The binding site on ribosomal protein L38e from Hexamitinae poses a problem of charge. Its strands and loops are crowded with lysine and arginine, with only scattered nonpolar groups between them, so a binder must accommodate many flexible cations that are already well solvated by water. The starting design is a helical minibinder of 81 residues. All structures and outcomes here are computational predictions, and no effect on binding has been measured by experiment.

Target sequence: MPASINQEQFEKIVATQTVAELRVKRIERGNNQGHMKLKLRTPRRLYTLYLKDPGVAKTLVKAAQTKNIQIVKFKHGKRV

Starting binder: SMHLNEMELDFKQEFEELVEYKVRDQGPDLSLSQVLQDTVAEMLKDGSITQKEGRQLFKKLFNYYRSEGRFEKLIQRILNQ

## Round 1: positions 17 and 24

The substitutions E17->K and R24->F both lie in binder helix 1. E17 forms salt bridges with target R23, K25 and K39, while R24 sits near the like charge of target R41. The variant ranks lower than the start and has no reliable pose. Charge reversal at 17 is a plausible cause, though the two effects cannot be separated.

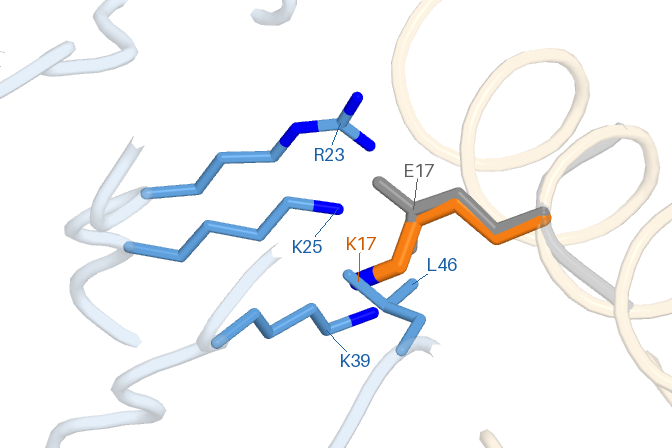
E17->K overlaid on the earlier pose near target R23, K25, K39 and L46, with the old side chain gray, the new orange and target residues blue. Throughout, dashed lines are the polar contacts of just the one model drawn; the discussion ignores those that don't recur across predictions.

## Round 2: positions 6 and 53

E6->A shortens a helix 1 residue resting on target H76, and E53->A removes the helix 3 partner of target R29. Predicted affinity falls, and the binder's placement becomes uncertain. Either lost contact, or the reduced negative charge, could be responsible.

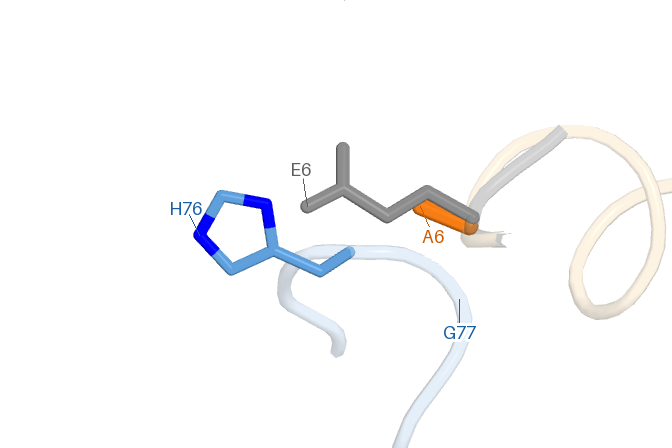
E6->A overlaid on the earlier pose, beside target H76 and G77.

## Round 3: position 14

E14->L replaces the helix 1 carboxylate that pairs with target K25, K37 and K39. The substitution is predicted to be damaging, and no dependable complex emerges. Leucine presumably leaves these clustered lysines without a countercharge.

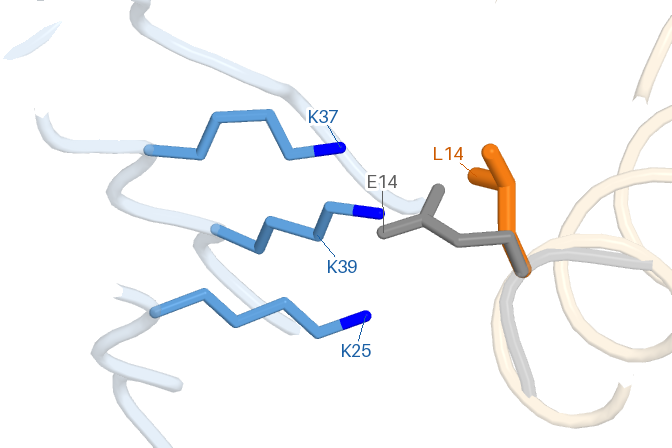
E14->L overlaid on the earlier pose, with target K25, K37 and K39.

## Round 4: position 14

E14->K puts a cation against the same lysines. This variant is expected to be a weaker binder and also lacks a settled pose. Since leucine ranks lower too, losing the acid may be sufficient, with repulsion an added burden.

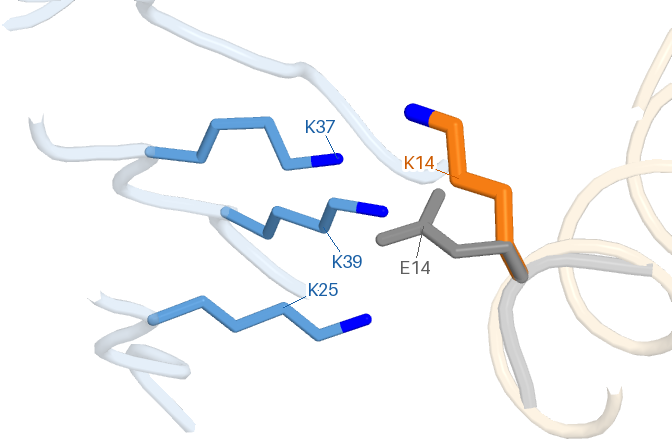
E14->K overlaid on the earlier pose, facing target K25, K37 and K39.

## Round 5: position 24

R24->M, made alone, exchanges the arginine near target R41 for a neutral, flexible side chain. Predicted affinity rises, and the variant becomes the running best. M24 only grazes R41, and binder D10 gains a hydrogen bond to the backbone of target H76. Relief of repulsion is a likelier explanation than new packing.

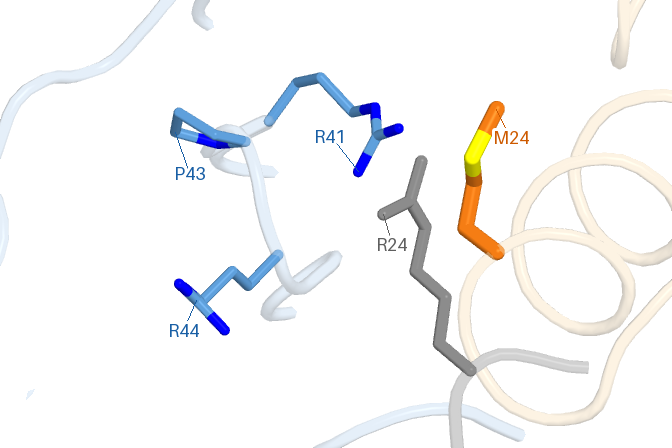
R24->M beside target R41, P43 and R44.

## Round 6: position 20

E20->D shortens a helix 1 acid that, in the running best, pairs with target R23. The design ranks lower. D20 pairs with target R41 instead, and although binder Y21 gains contact with target A3, binder M7 leaves target R29. Glutamate's reach may matter as well as its charge.

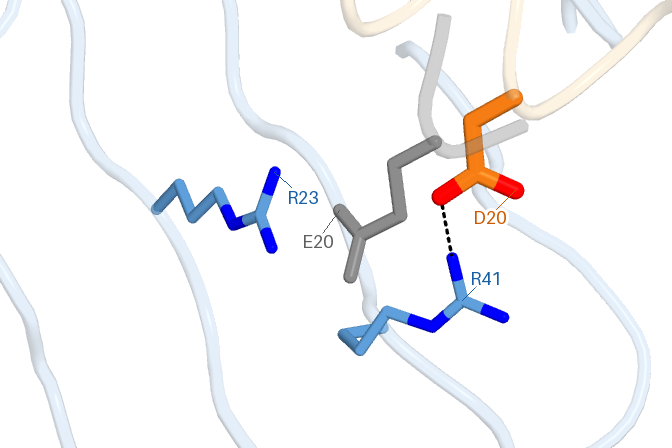
E20->D with target R23 and R41.

## Round 7: positions 20 and 21

E20->K reverses the charge facing target R23, and Y21->D replaces the helix 1 ring lying against target P2. Together they lower predicted affinity. K20 approaches the like charge of target R79, while D21 pairs with target R23 and R41. Binder E14 loses its bridge to target K37, and binder D10 and Q13 lose hydrogen bonds, suggesting that the disturbance spreads along the helix.

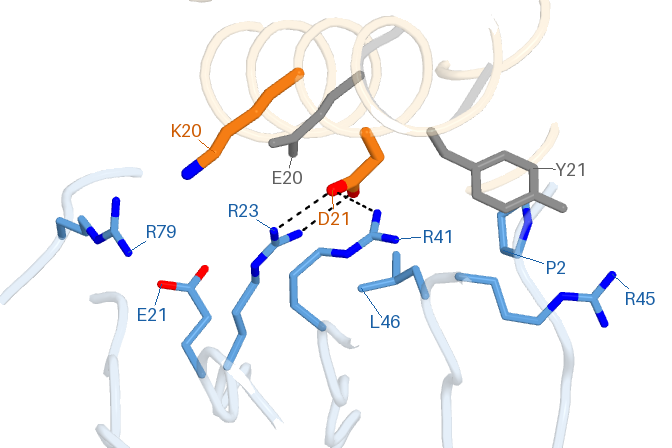
E20->K and Y21->D among target P2, E21, R23, R41, R45, L46 and R79.

## Round 8: position 20

E20->K alone again removes the partner of target R23. Predicted affinity falls steeply, and no credible pose remains. The milder loss in round 7 suggests that D21 partly compensates there by engaging the arginines.

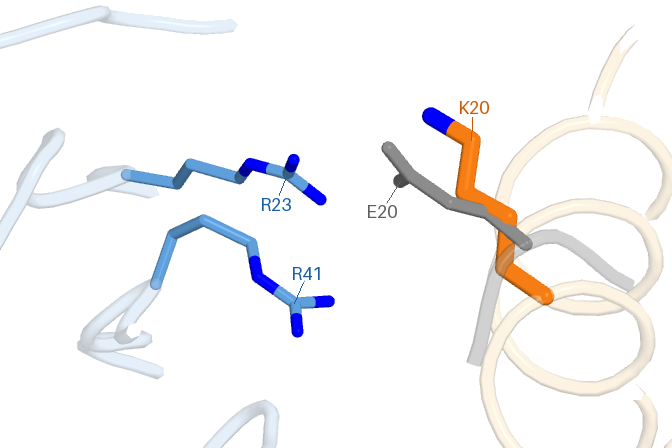
E20->K near target R23 and R41.

## Round 9: position 48

S48->K alters the binder loop between helices 2 and 3, where serine makes a backbone hydrogen bond with target R29. The variant is expected to be a much weaker binder, and its position on the target is unresolved. Lysine may repel R29 or unsettle the loop.

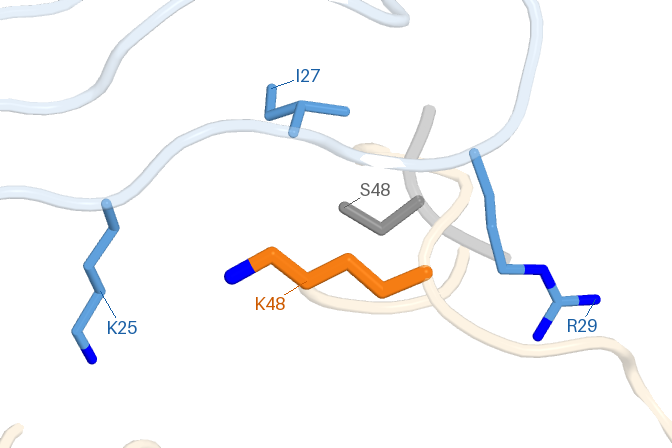
S48->K near target K25, I27 and R29.

## Round 10: position 9

L9->A trims a helix 1 leucine that only brushes target H76, G77 and K78. The substitution is predicted to be tolerated, but the running best keeps leucine. Alanine still skims H76 and G77, so bulk seems to contribute little here.

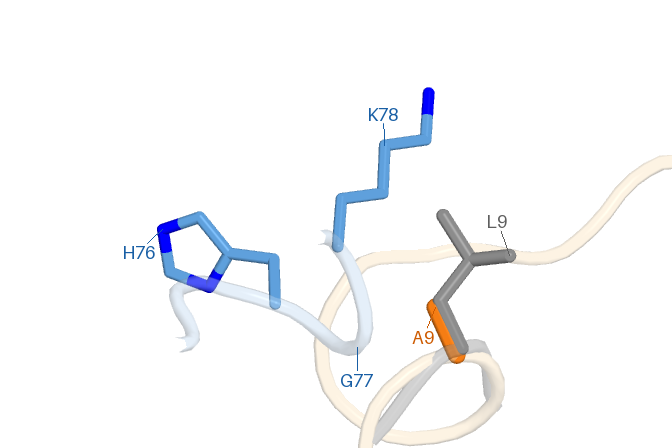
L9->A beside target H76, G77 and K78.

## Round 11: positions 21 and 46

Y21->D, which removes the ring on target P2, is now combined with D46->E in helix 2. Binder D46 lies against target I27 and Y50, pairs with K37 and makes a backbone hydrogen bond with N32. The variant ranks higher, and both substitutions are carried forward.

D21 forms a salt bridge with target R45, rests on target L46 and hydrogen-bonds to its backbone. Binder D25 also reaches R45. E46 gives up I27 and Y50 but keeps its bonds to N32 and K37, and now packs against that lysine. Better pairing with the basic surface is a reasonable interpretation, although neither substitution can be credited individually.

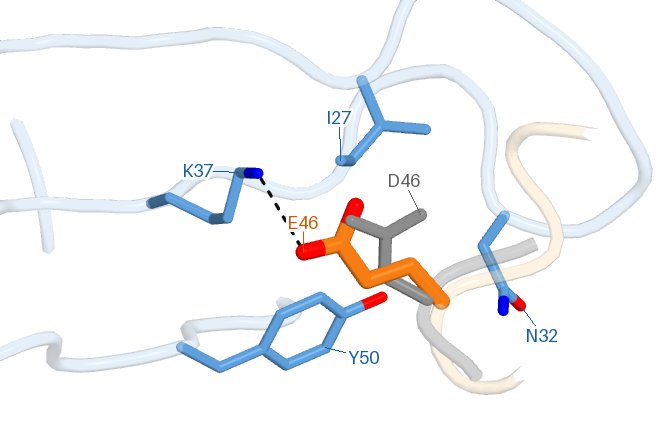
D46->E with target I27, N32, K37 and Y50.

## Round 12: positions 18 and 47

L18->M changes a helix 1 contact with target P2, and G47->L enlarges a loop residue lightly touching target R29 through N32. Predicted affinity drops sharply. M18 stays on P2 and L47 meets N32, while binder E17 and D25 lose packing on target R23 and R45, respectively. The loop may need glycine's conformational freedom, but the contacts leave the cause open.

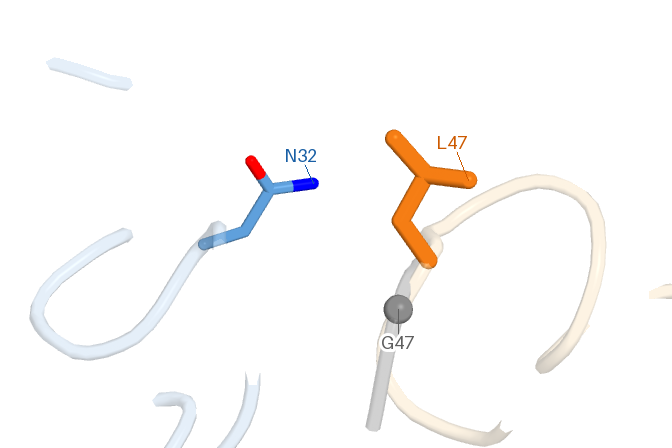
G47->L beside target N32.

## Round 13: position 6

E6->V makes the residue on target H76 nonpolar. Predicted affinity is about unchanged, and the running best stands. Valine maintains the contact, though binder D10 loses its hydrogen bond to the H76 backbone. Charge at 6 thus appears dispensable, which casts some suspicion on E53->A in round 2.

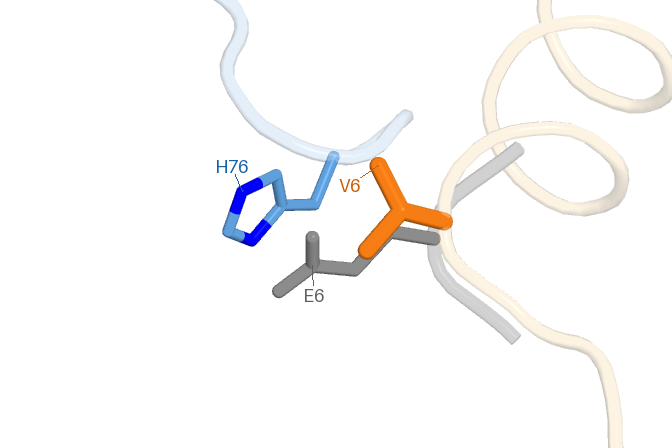
E6->V against target H76.

## Round 14: positions 13 and 18

Q13->L accompanies L18->M, again at the contact with target P2. Q13, in helix 1, hydrogen-bonds to target K25 and lies against F74 and G77. The pair is predicted to be damaging. L13 packs on K25 and F74 but cannot form the hydrogen bond, and binder D10 loses its hold on target H76 and G77. These polar losses may explain the result, although M18, still on P2, could contribute.

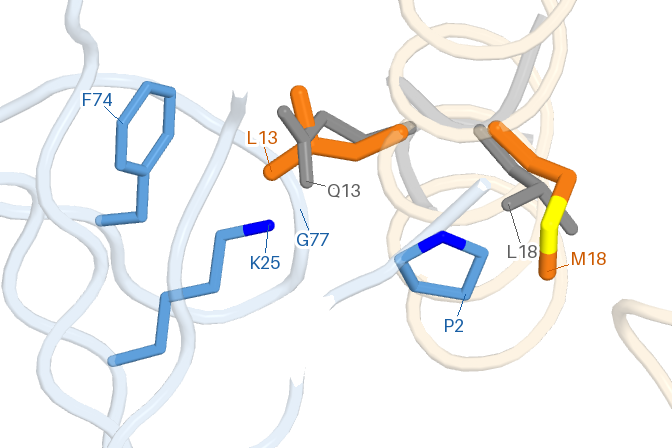
Q13->L and L18->M with target P2, K25, F74 and G77.

## Round 15: position 13

Q13->N shortens the amide that meets target K25, F74 and G77. The variant is expected to be a stronger binder and becomes the running best. N13 preserves these contacts, binder D25 gains a salt bridge with target R45, and binder E17 loses packing on target R23. A shorter side chain may cost less to immobilize, though the contacts give no clear explanation.

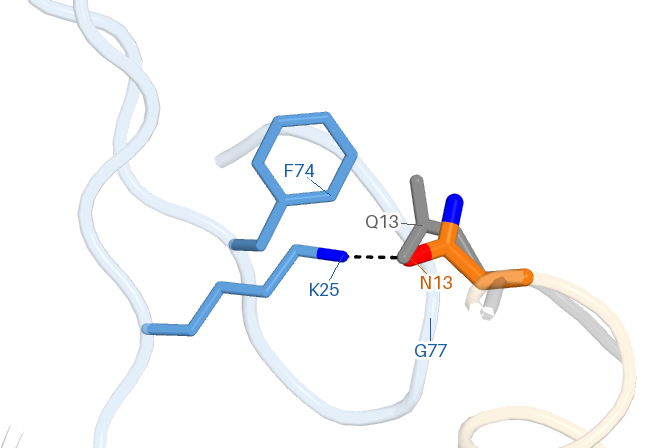
Q13->N beside target K25, F74 and G77.

## Round 16: position 41

A41->K adds a cation at a helix 2 position with no persistent target contact. The design ranks about level and is not adopted. The lysine also stays clear of the target, which probably makes its charge tolerable, while binder L9 gains contact with target K78.

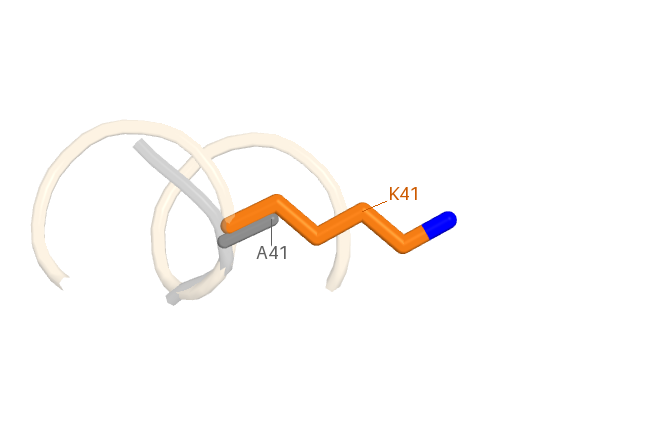
A41->K, with no target residue close enough to be drawn.

## Round 17: position 17

E17->D shortens the acid that pairs with target R23, K25 and K39 and touches target L46. The substitution is predicted to be advantageous and is retained. D17 keeps these interactions and adds packing on K39. Binder M24 now rests on target R45 and L46, and binder L9 on K78, suggesting that the shorter acid lets helix 1 sit more snugly.

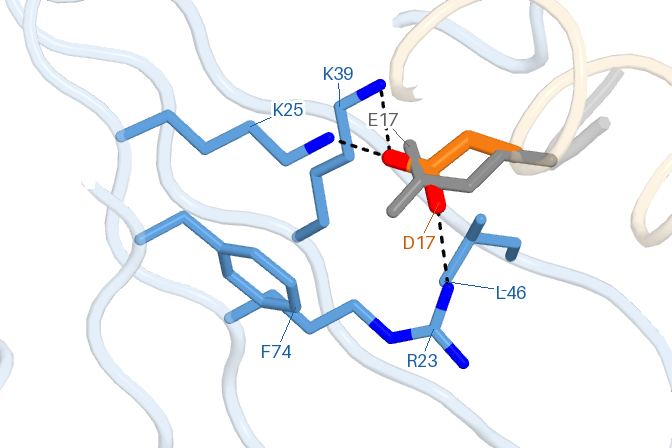
E17->D among target R23, K25, K39, L46 and F74.

## Round 18: positions 14 and 48

E14->N neutralizes the partner of target K25, K37 and K39, while S48->R places a cation at the loop contact with target R29. The variant ranks far lower and adopts a different pose. N14 makes only glancing contact with target R41 and L46, and R48 lies near the like charges of target R23 and R41. Earlier rounds at both positions suggest that either change could contribute.

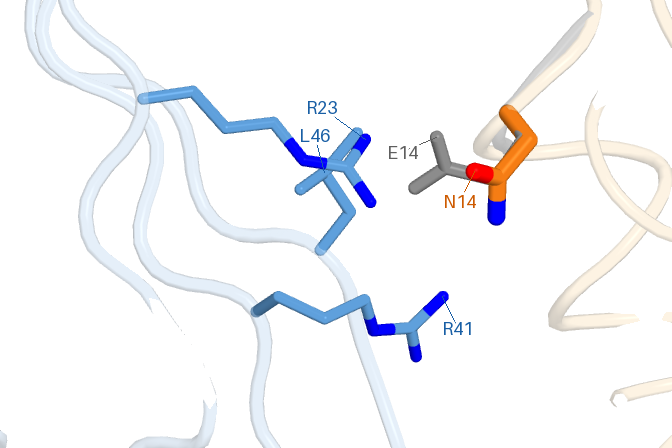
E14->N near target R23, R41 and L46, with the old binder overlaid on the new pose.

## Round 19: position 38

D38->E lengthens a helix 2 acid that scarcely reaches target M1. Predicted affinity hardly moves, so aspartate stays. E38 hydrogen-bonds to the M1 backbone, but binder L9 loses contact with target K78, and these peripheral changes may offset each other.

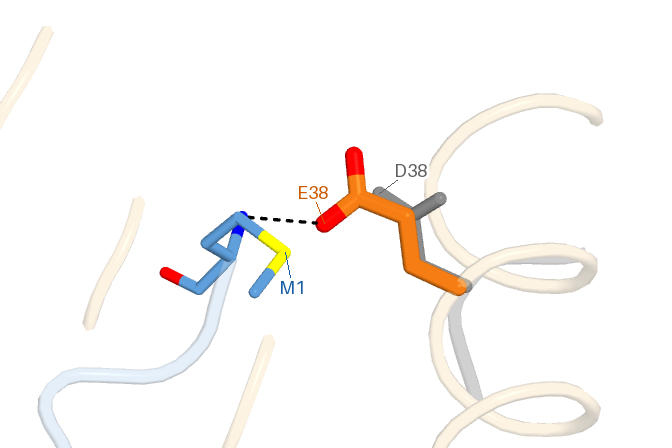
D38->E beside target M1.

## What the target asks of a binder

The best design overall is that of round 17, carrying Q13->N, E17->D, Y21->D, R24->M and D46->E. It ranks far above the start, and its interface is modeled with confidence.

Final binder: SMHLNEMELDFKNEFEDLVEDKVMDQGPDLSLSQVLQDTVAEMLKEGSITQKEGRQLFKKLFNYYRSEGRFEKLIQRILNQ

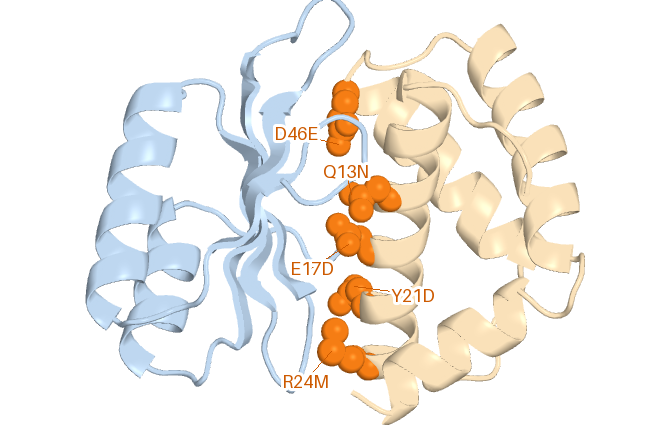
The whole final complex, with the target pale blue, the binder pale orange and side chains that differ from the start as orange spheres.

The predictions favor an acidic face on helix 1, with side-chain length suited to each position. Binder E14 pairs with target K25, K37 and K39, the shorter D17 with R23, K25 and K39, and the longer E20 with R23 and R41. A small amide at 13 serves target K25 and F74, while neutral methionine at 24 lies against target R41, R44, R45 and L46. Binder D21 and E46, favored as a pair, engage target R45 and K37, and binder E53 meets target R29.

The models argue against removing the acid at 14, shortening the one at 20, or placing cations opposite the target's basic residues. They also favor leaving binder G47 and S48 intact, although the evidence for glycine comes from a double substitution. Binder positions 6, 9, 38 and 41 appear more permissive, tolerating the single substitutions tried without a predicted gain.